Interviewer: The target is TsaE, a tRNA threonylcarbamoyladenosine biosynthesis protein from the Parcubacteria group.

Target sequence: MTHISKSVKETSAIAADICSTLKAGKTATVLALYGDLGSGKTTFVQELAKHLGITDVVQSPTFVIEKIYRISHNNFSNFIHIDAYRIEQEIELVNLGWKELVADPNNLIAIEWADRVEGLLPKDALRIRFKFIDKTTREIRV

Starting binder: DEEEEEEEEEERLSARVARIIAALLALMRNGGDVDEIVDEINAALDEQGLDIVLEPSYAKNKDGGYSRVVHIYKKRKSEEEEEEEEQ

This is the structural model for those sequences.
Amino acid sequence: MTHISKSVKETSAIAADICSTLKAGKTATVLALYGDLGSGKTTFVQELAKHLGITDVVQSPTFVIEKIYRISHNNFSNFIHIDAYRIEQEIELVNLGWKELVADPNNLIAIEWADRVEGLLPKDALRIRFKFIDKTTREIRV
Amino acid sequence: DEEEEEEEEEERLSARVARIIAALLALMRNGGDVDEIVDEINAALDEQGLDIVLEPSYAKNKDGGYSRVVHIYKKRKSEEEEEEEEQ
């Protein structure tokens, strides 16, 4: 599925649609986000977080690689936002307990810059690709 | 062999961190206090020589309450990002 978003509001609607369809399985649900700087990945995660019940996303330092939030949505109890931009080796994510995170069906995980940790992604990860089109327009492929 | 011992020690420390993070998630799920376990995780990460730090905080909910959030960040990248921002 390919969506064209011309505003934050349209990106929010796409995030809401995805959020409403996510169901806890036997292991964590992983959203793998791909795209360059400015392609809309972070905006998508922010809007997804709002639909998960988090309305004031505390500004994180530019050096944050992971945020763990408590949520209550469709049997998920944790939302984990990972930004792999600064990860140089996959072992760094493993050292943060990636195997335990992925094994836990209570976890909804969104990973920005997922290509940096491709070898760690579960096969059933939902892969979402973002492309910059212009100032207000992004392509979001699900 | 010395390389094998180092690899086994790193795996053992990583497994310890993973178990403590799993406990953190359980505490967060049940609304428990995470400060002590965050301190324990940070100590384990420091033992591994990793430049990663956990910091508990709060985020606002739609209903006006607060949820715990745990930030995980990498110290060495902060120095590089500051240099880039100064340019």

How does this minibinder sit?

Designer: The prediction cannot place it with confidence. Every structure and binding effect here is computed, and however plausible, none is measured.

Interviewer: If we make Leu45Ile in the binder's second helix, do we lose affinity?

Designer: Leu45 has no assignable contacts, and predicted affinity is kept. The design is still unplaced, so the start remains our parent sequence, the one each replacement is made on and compared with.

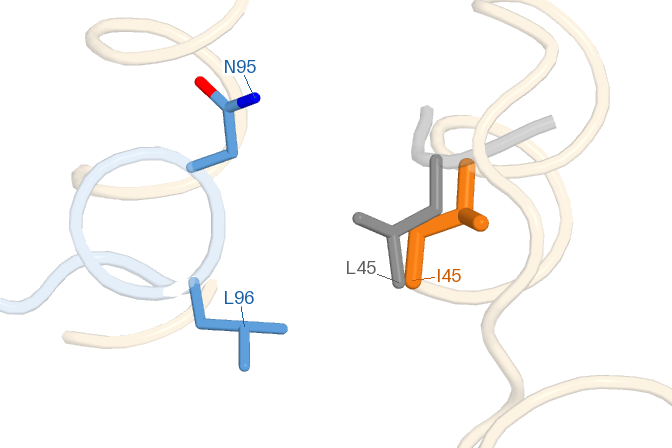
Leu45Ile near target Asn95 and Leu96, with old side chains gray, new ones orange and target residues blue. Dashes in these pictures mark polar contacts in a single prediction; the description keeps to bonds found in a majority of the models.

Interviewer: Suppose Lys77Tyr were introduced in the third helix. What would happen to binding?

Designer: Probably little change. Neither residue has a dependable position against the target.

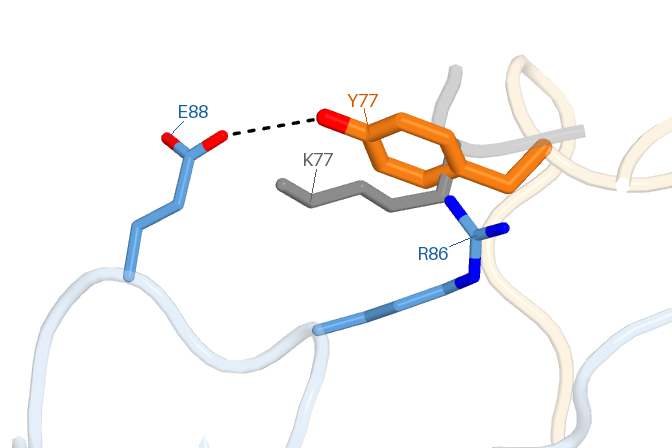
Lys77Tyr near target Arg86 and Glu88.

Interviewer: Is Ala18Lys + Leu50Met + Glu82Asp expected to enhance or reduce affinity?

Designer: These lie in the first helix, a loop and the third helix, without known partners. Neither is expected, and the binder stays unplaced.

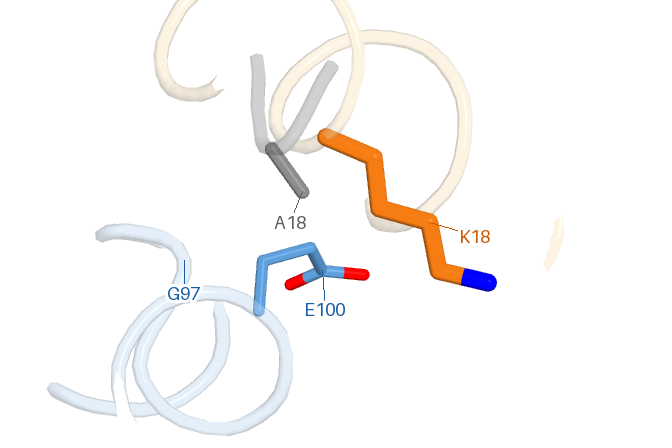
Ala18Lys near target Gly97 and Glu100.

Interviewer: Tighter or looser after Asn61Ile + Lys62Leu + Lys74Arg?

Designer: The old residues, in the first strand, the next loop and the second strand, have no defined contacts. Binding is predicted to be tighter, and this becomes the parent sequence. A pose emerges: Leu62 rests on target Gly53 and Thr55 and makes a backbone hydrogen bond with Gly53, while Ile61 grazes both. Arg74 forms a salt bridge with target Glu92 and a hydrogen bond to the Arg86 backbone. These may anchor both ends of the interface, though no single replacement can be credited.

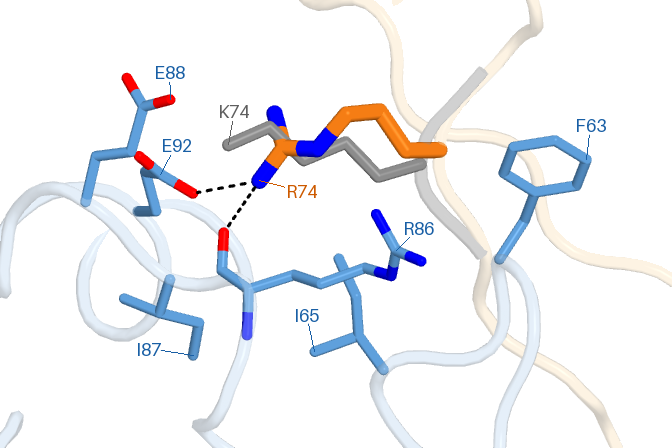
Lys74Arg with target Phe63, Ile65, Arg86 and Glu92.

Interviewer: Do we lose affinity with Ser57Glu?

Designer: Ser57, in the first strand, has no lasting target contact. Yes, predicted affinity falls, and the pose becomes uncertain. A longer, charged side chain may fit poorly beside the target.

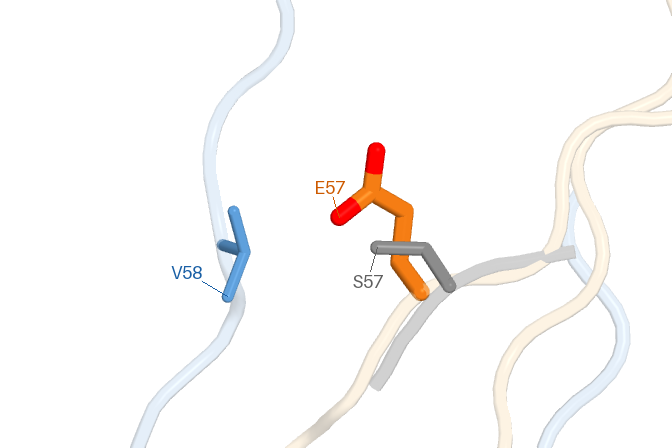
Ser57Glu near target Val58.

Interviewer: Suppose we introduce Ile21Ser + Leu25Gln in the first helix?

Designer: Ile21 lies against target Leu96, and Leu25 against target Ile68 and Leu101. Binding would probably weaken. No reliable pose remains, plausibly because polar side chains cover that hydrophobic patch poorly.

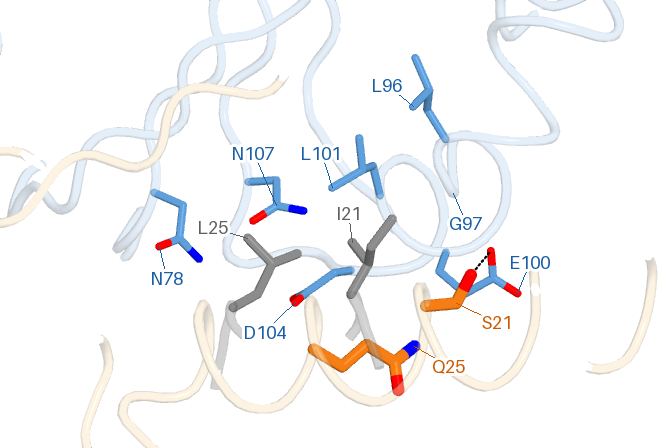
Ile21Ser + Leu25Gln with target Leu96, Glu100 and Leu101.

Interviewer: Is Gly31Val + Tyr58Lys + Val69Leu enhancing or reducing?

Designer: Loop residue Gly31 brushes target Arg70, Tyr58 has no persistent partner, and Val69 in the second strand meets target Tyr69. It is expected to be strongly reducing. The binder loses its placement. Tyrosine and valine both favor strands, so replacing them may unsettle the binder's sheet.

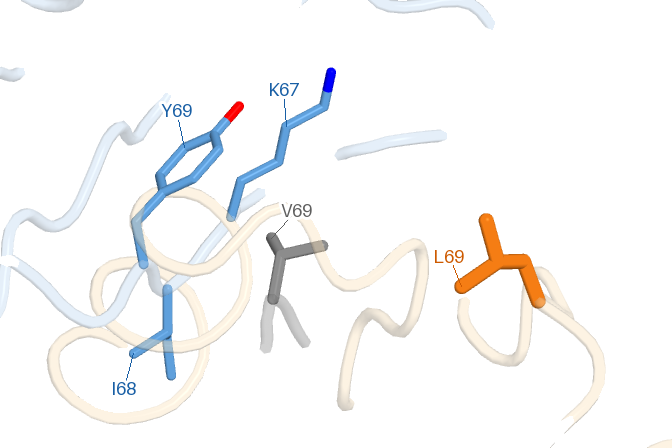
Val69Leu laid onto the parent's pose, with target Lys67, Ile68 and Tyr69.

Interviewer: Tighter or looser after Met28Trp + Val69Phe?

Designer: Met28, in the first helix, contacts target Ile68 and Tyr69, the latter shared with Val69. Looser, by prediction, with no clear pose. The rings may crowd this spot. Both designs enlarging Val69 fare worse, but neither changes it alone.

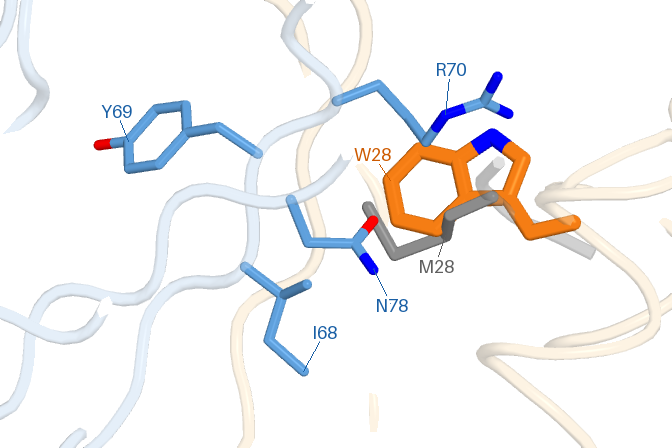
Met28Trp with target Ile68, Tyr69 and Arg70.

Interviewer: If we make Gly31Gln + Ile61Tyr + Arg76Tyr, do we lose affinity?

Designer: Gly31 skims target Arg70, Ile61 skims target Gly53 and Thr55, and loop residue Arg76 has no stable partner. Yes, computed affinity falls. Yet Gln31 leans on target Arg70, Tyr61 meets target Ile54 and hydrogen-bonds to the Arg70 backbone, and Tyr76 reaches target Phe63. These added contacts don't explain the loss.

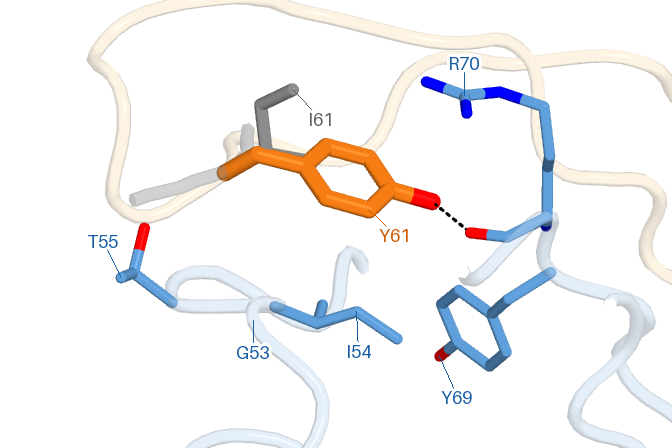
Ile61Tyr with target Ile54, Thr55 and Arg70.

Interviewer: What would Asp51Lys do to binding?

Designer: Asp51 sits in a loop, without a regular target contact. Binding would probably weaken greatly. The pose dissolves, which contacts cannot explain; perhaps the aspartate supports the binder's own loop.

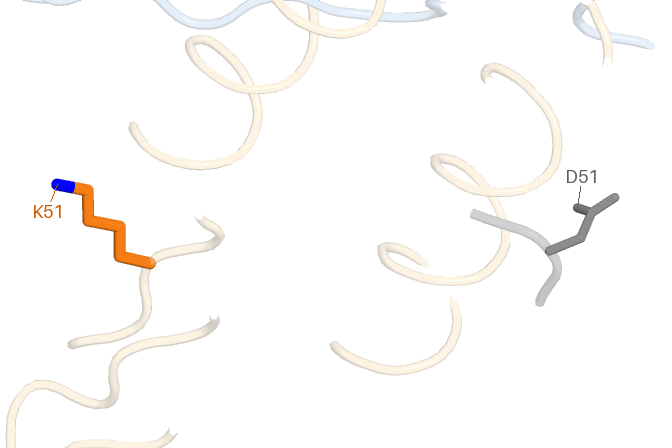
Asp51Lys laid onto the parent's pose, with no target residue close enough to draw.

Interviewer: Is Ile52Tyr + Tyr73Arg expected to enhance or reduce affinity?

Designer: Ile52, in the first strand, touches target Leu96, and Tyr73, in the second, touches target Val64. It is expected to enhance it greatly, giving a new parent sequence. Tyr52 keeps Leu96, adds target Ile65 and hydrogen-bonds to target Glu92. Arg73 keeps Val64, and binder Leu25 gains target Asn78. Tyrosine seems suited to a hydrophobic patch with an acidic rim, though its share of the gain isn't isolated.

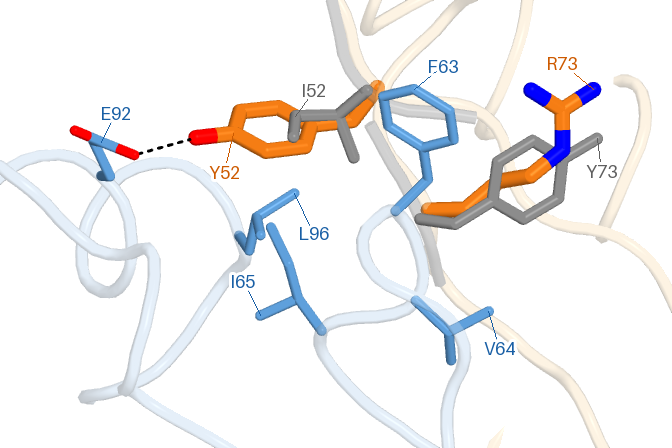
Ile52Tyr + Tyr73Arg with target Val64, Ile65, Glu92 and Leu96.

Interviewer: Tighter or looser after Leu50Gln + Ile72Glu + Arg74Glu?

Designer: Leu50 rests on target Asn95. Ile72 contacts target Glu66 and Leu96 and pairs its backbone with Ile65 and Glu66. Arg74 pairs with the target's Phe63 backbone and holds Glu92. Much looser is the prediction, with no trustworthy pose. The new glutamates would face target Glu66 and Glu92, so repulsion and lost hydrophobic packing are likely causes.

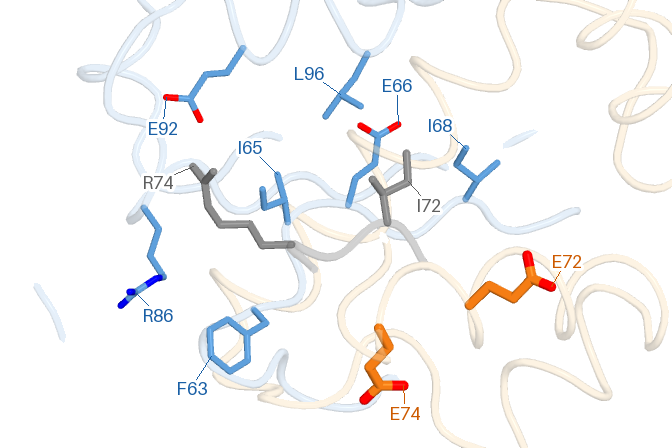
Ile72Glu + Arg74Glu laid onto the parent's pose, with target Glu66, Glu92 and Leu96.

Interviewer: Do we lose affinity with Gln48Met + His71Ile?

Designer: Gln48, in the second helix, has no consistent contact, while His71, in the second strand, touches target Val64 and Lys67. No, we gain predicted affinity, and both are carried forward. Met48 reaches target Asn95, and Ile71 lies on target Pro61 and Val64, a nonpolar surface that may suit a branched, strand-favoring residue. Other contacts rearrange: binder Leu45 takes up target Leu96 as Ile21 leaves it, and Ser57 hydrogen-bonds to the target's Val58 backbone.

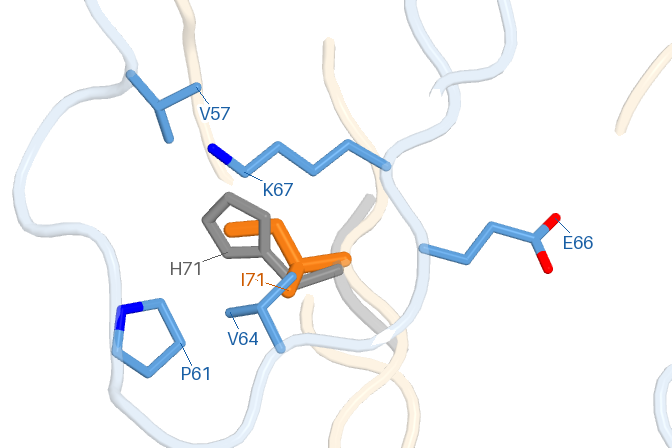
His71Ile with target Pro61, Val64 and Lys67.

Interviewer: Suppose Ala18Asn + Ala59Met + Val70Ser were introduced?

Designer: Ala18 touches target Glu100, Ala59 nestles against target Val57 and Tyr69, and Val70 pairs its backbone with target Ile68. Binding would probably weaken sharply. The pose shifts: Asn18 keeps Glu100, but Met59 loses Val57, Ser70 loses the pairing, and the binder's hydrogen bonds to target Val58 vanish. Bulk at 59 or a weaker strand former at 70 may disturb the strand alignment.

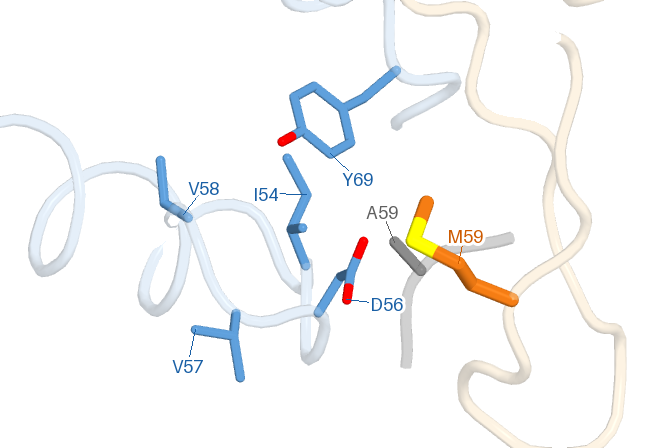
Ala59Met with target Val57, Val58 and Tyr69.

Interviewer: Is Ala18Gly enhancing or reducing?

Designer: Ala18 again starts against target Glu100. It is expected to be enhancing, and joins the parent sequence. Gly18 only grazes target Gly97 and Glu100, so contacts offer no clear explanation. Removing the methyl group might let the helix settle more comfortably.

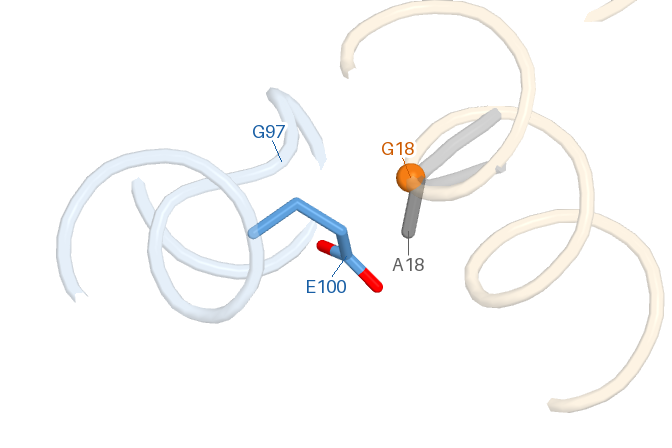
Ala18Gly near target Gly97 and Glu100.

Interviewer: Tighter or looser after Ser57Val + Leu62Gln?

Designer: Ser57 hydrogen-bonds to the target's Val58 backbone, and Leu62 holds target Gly53 and Thr55. Neither, really, in the prediction, so the parent sequence stays. Val57 gives up that bond, while Gln62 keeps leucine's contacts and adds a hydrogen bond to the target's Lys50 backbone. Gains and losses may cancel.

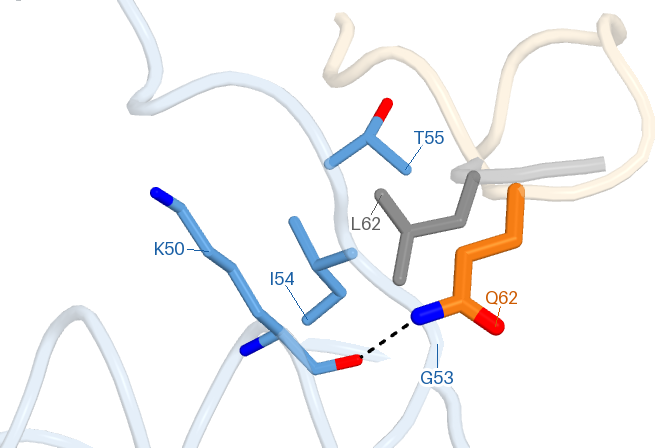
Leu62Gln with target Lys50, Gly53 and Thr55.

Interviewer: Which design is best overall?

Designer: The one carrying Ala18Gly + Gln48Met + Ile52Tyr + Asn61Ile + Lys62Leu + His71Ile + Tyr73Arg + Lys74Arg. It has a confidently modelled interface and is predicted to bind far better than the start.

Its sequence: DEEEEEEEEEERLSARVGRIIAALLALMRNGGDVDEIVDEINAALDEMGLDYVLEPSYAKILDGGYSRVVIIRRKRKSEEEEEEEEQ

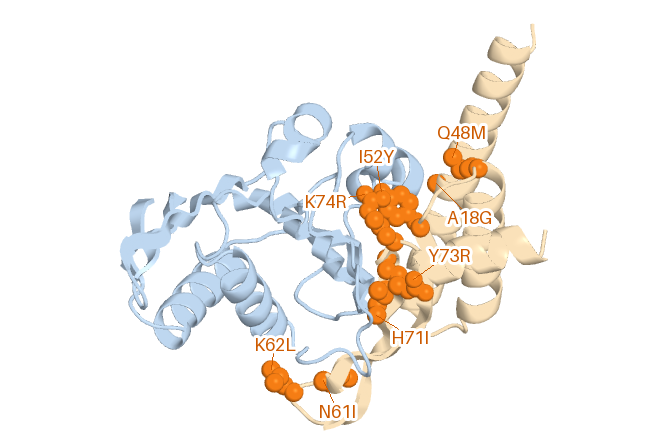
The final complex, target pale blue and binder pale orange, with side chains that differ from the start as orange spheres.

Interviewer: What does this target want from a binder?

Designer: The predictions favor backbone pairing along two stretches: binder positions 68 to 74 against target Phe63 to Arg70, and 58 to 62 against target Gly53 to Val58. They favor strand-forming hydrophobic residues at binder positions 69 to 72, alanine at 59, and nonpolar helix residues at 25, 28 and 45 covering target Leu101, Ile68 and Leu96. Tyr52 and Arg74 suit target Glu92, with Met48 beside target Asn95 and glycine at binder position 18.

They disfavor glutamate at binder position 57 and lysine at 51. From combined replacements, and so less certainly, they also argue against acids at 72 and 74, polar residues at 21, 25 and 70, and extra bulk at 28, 59 and 69.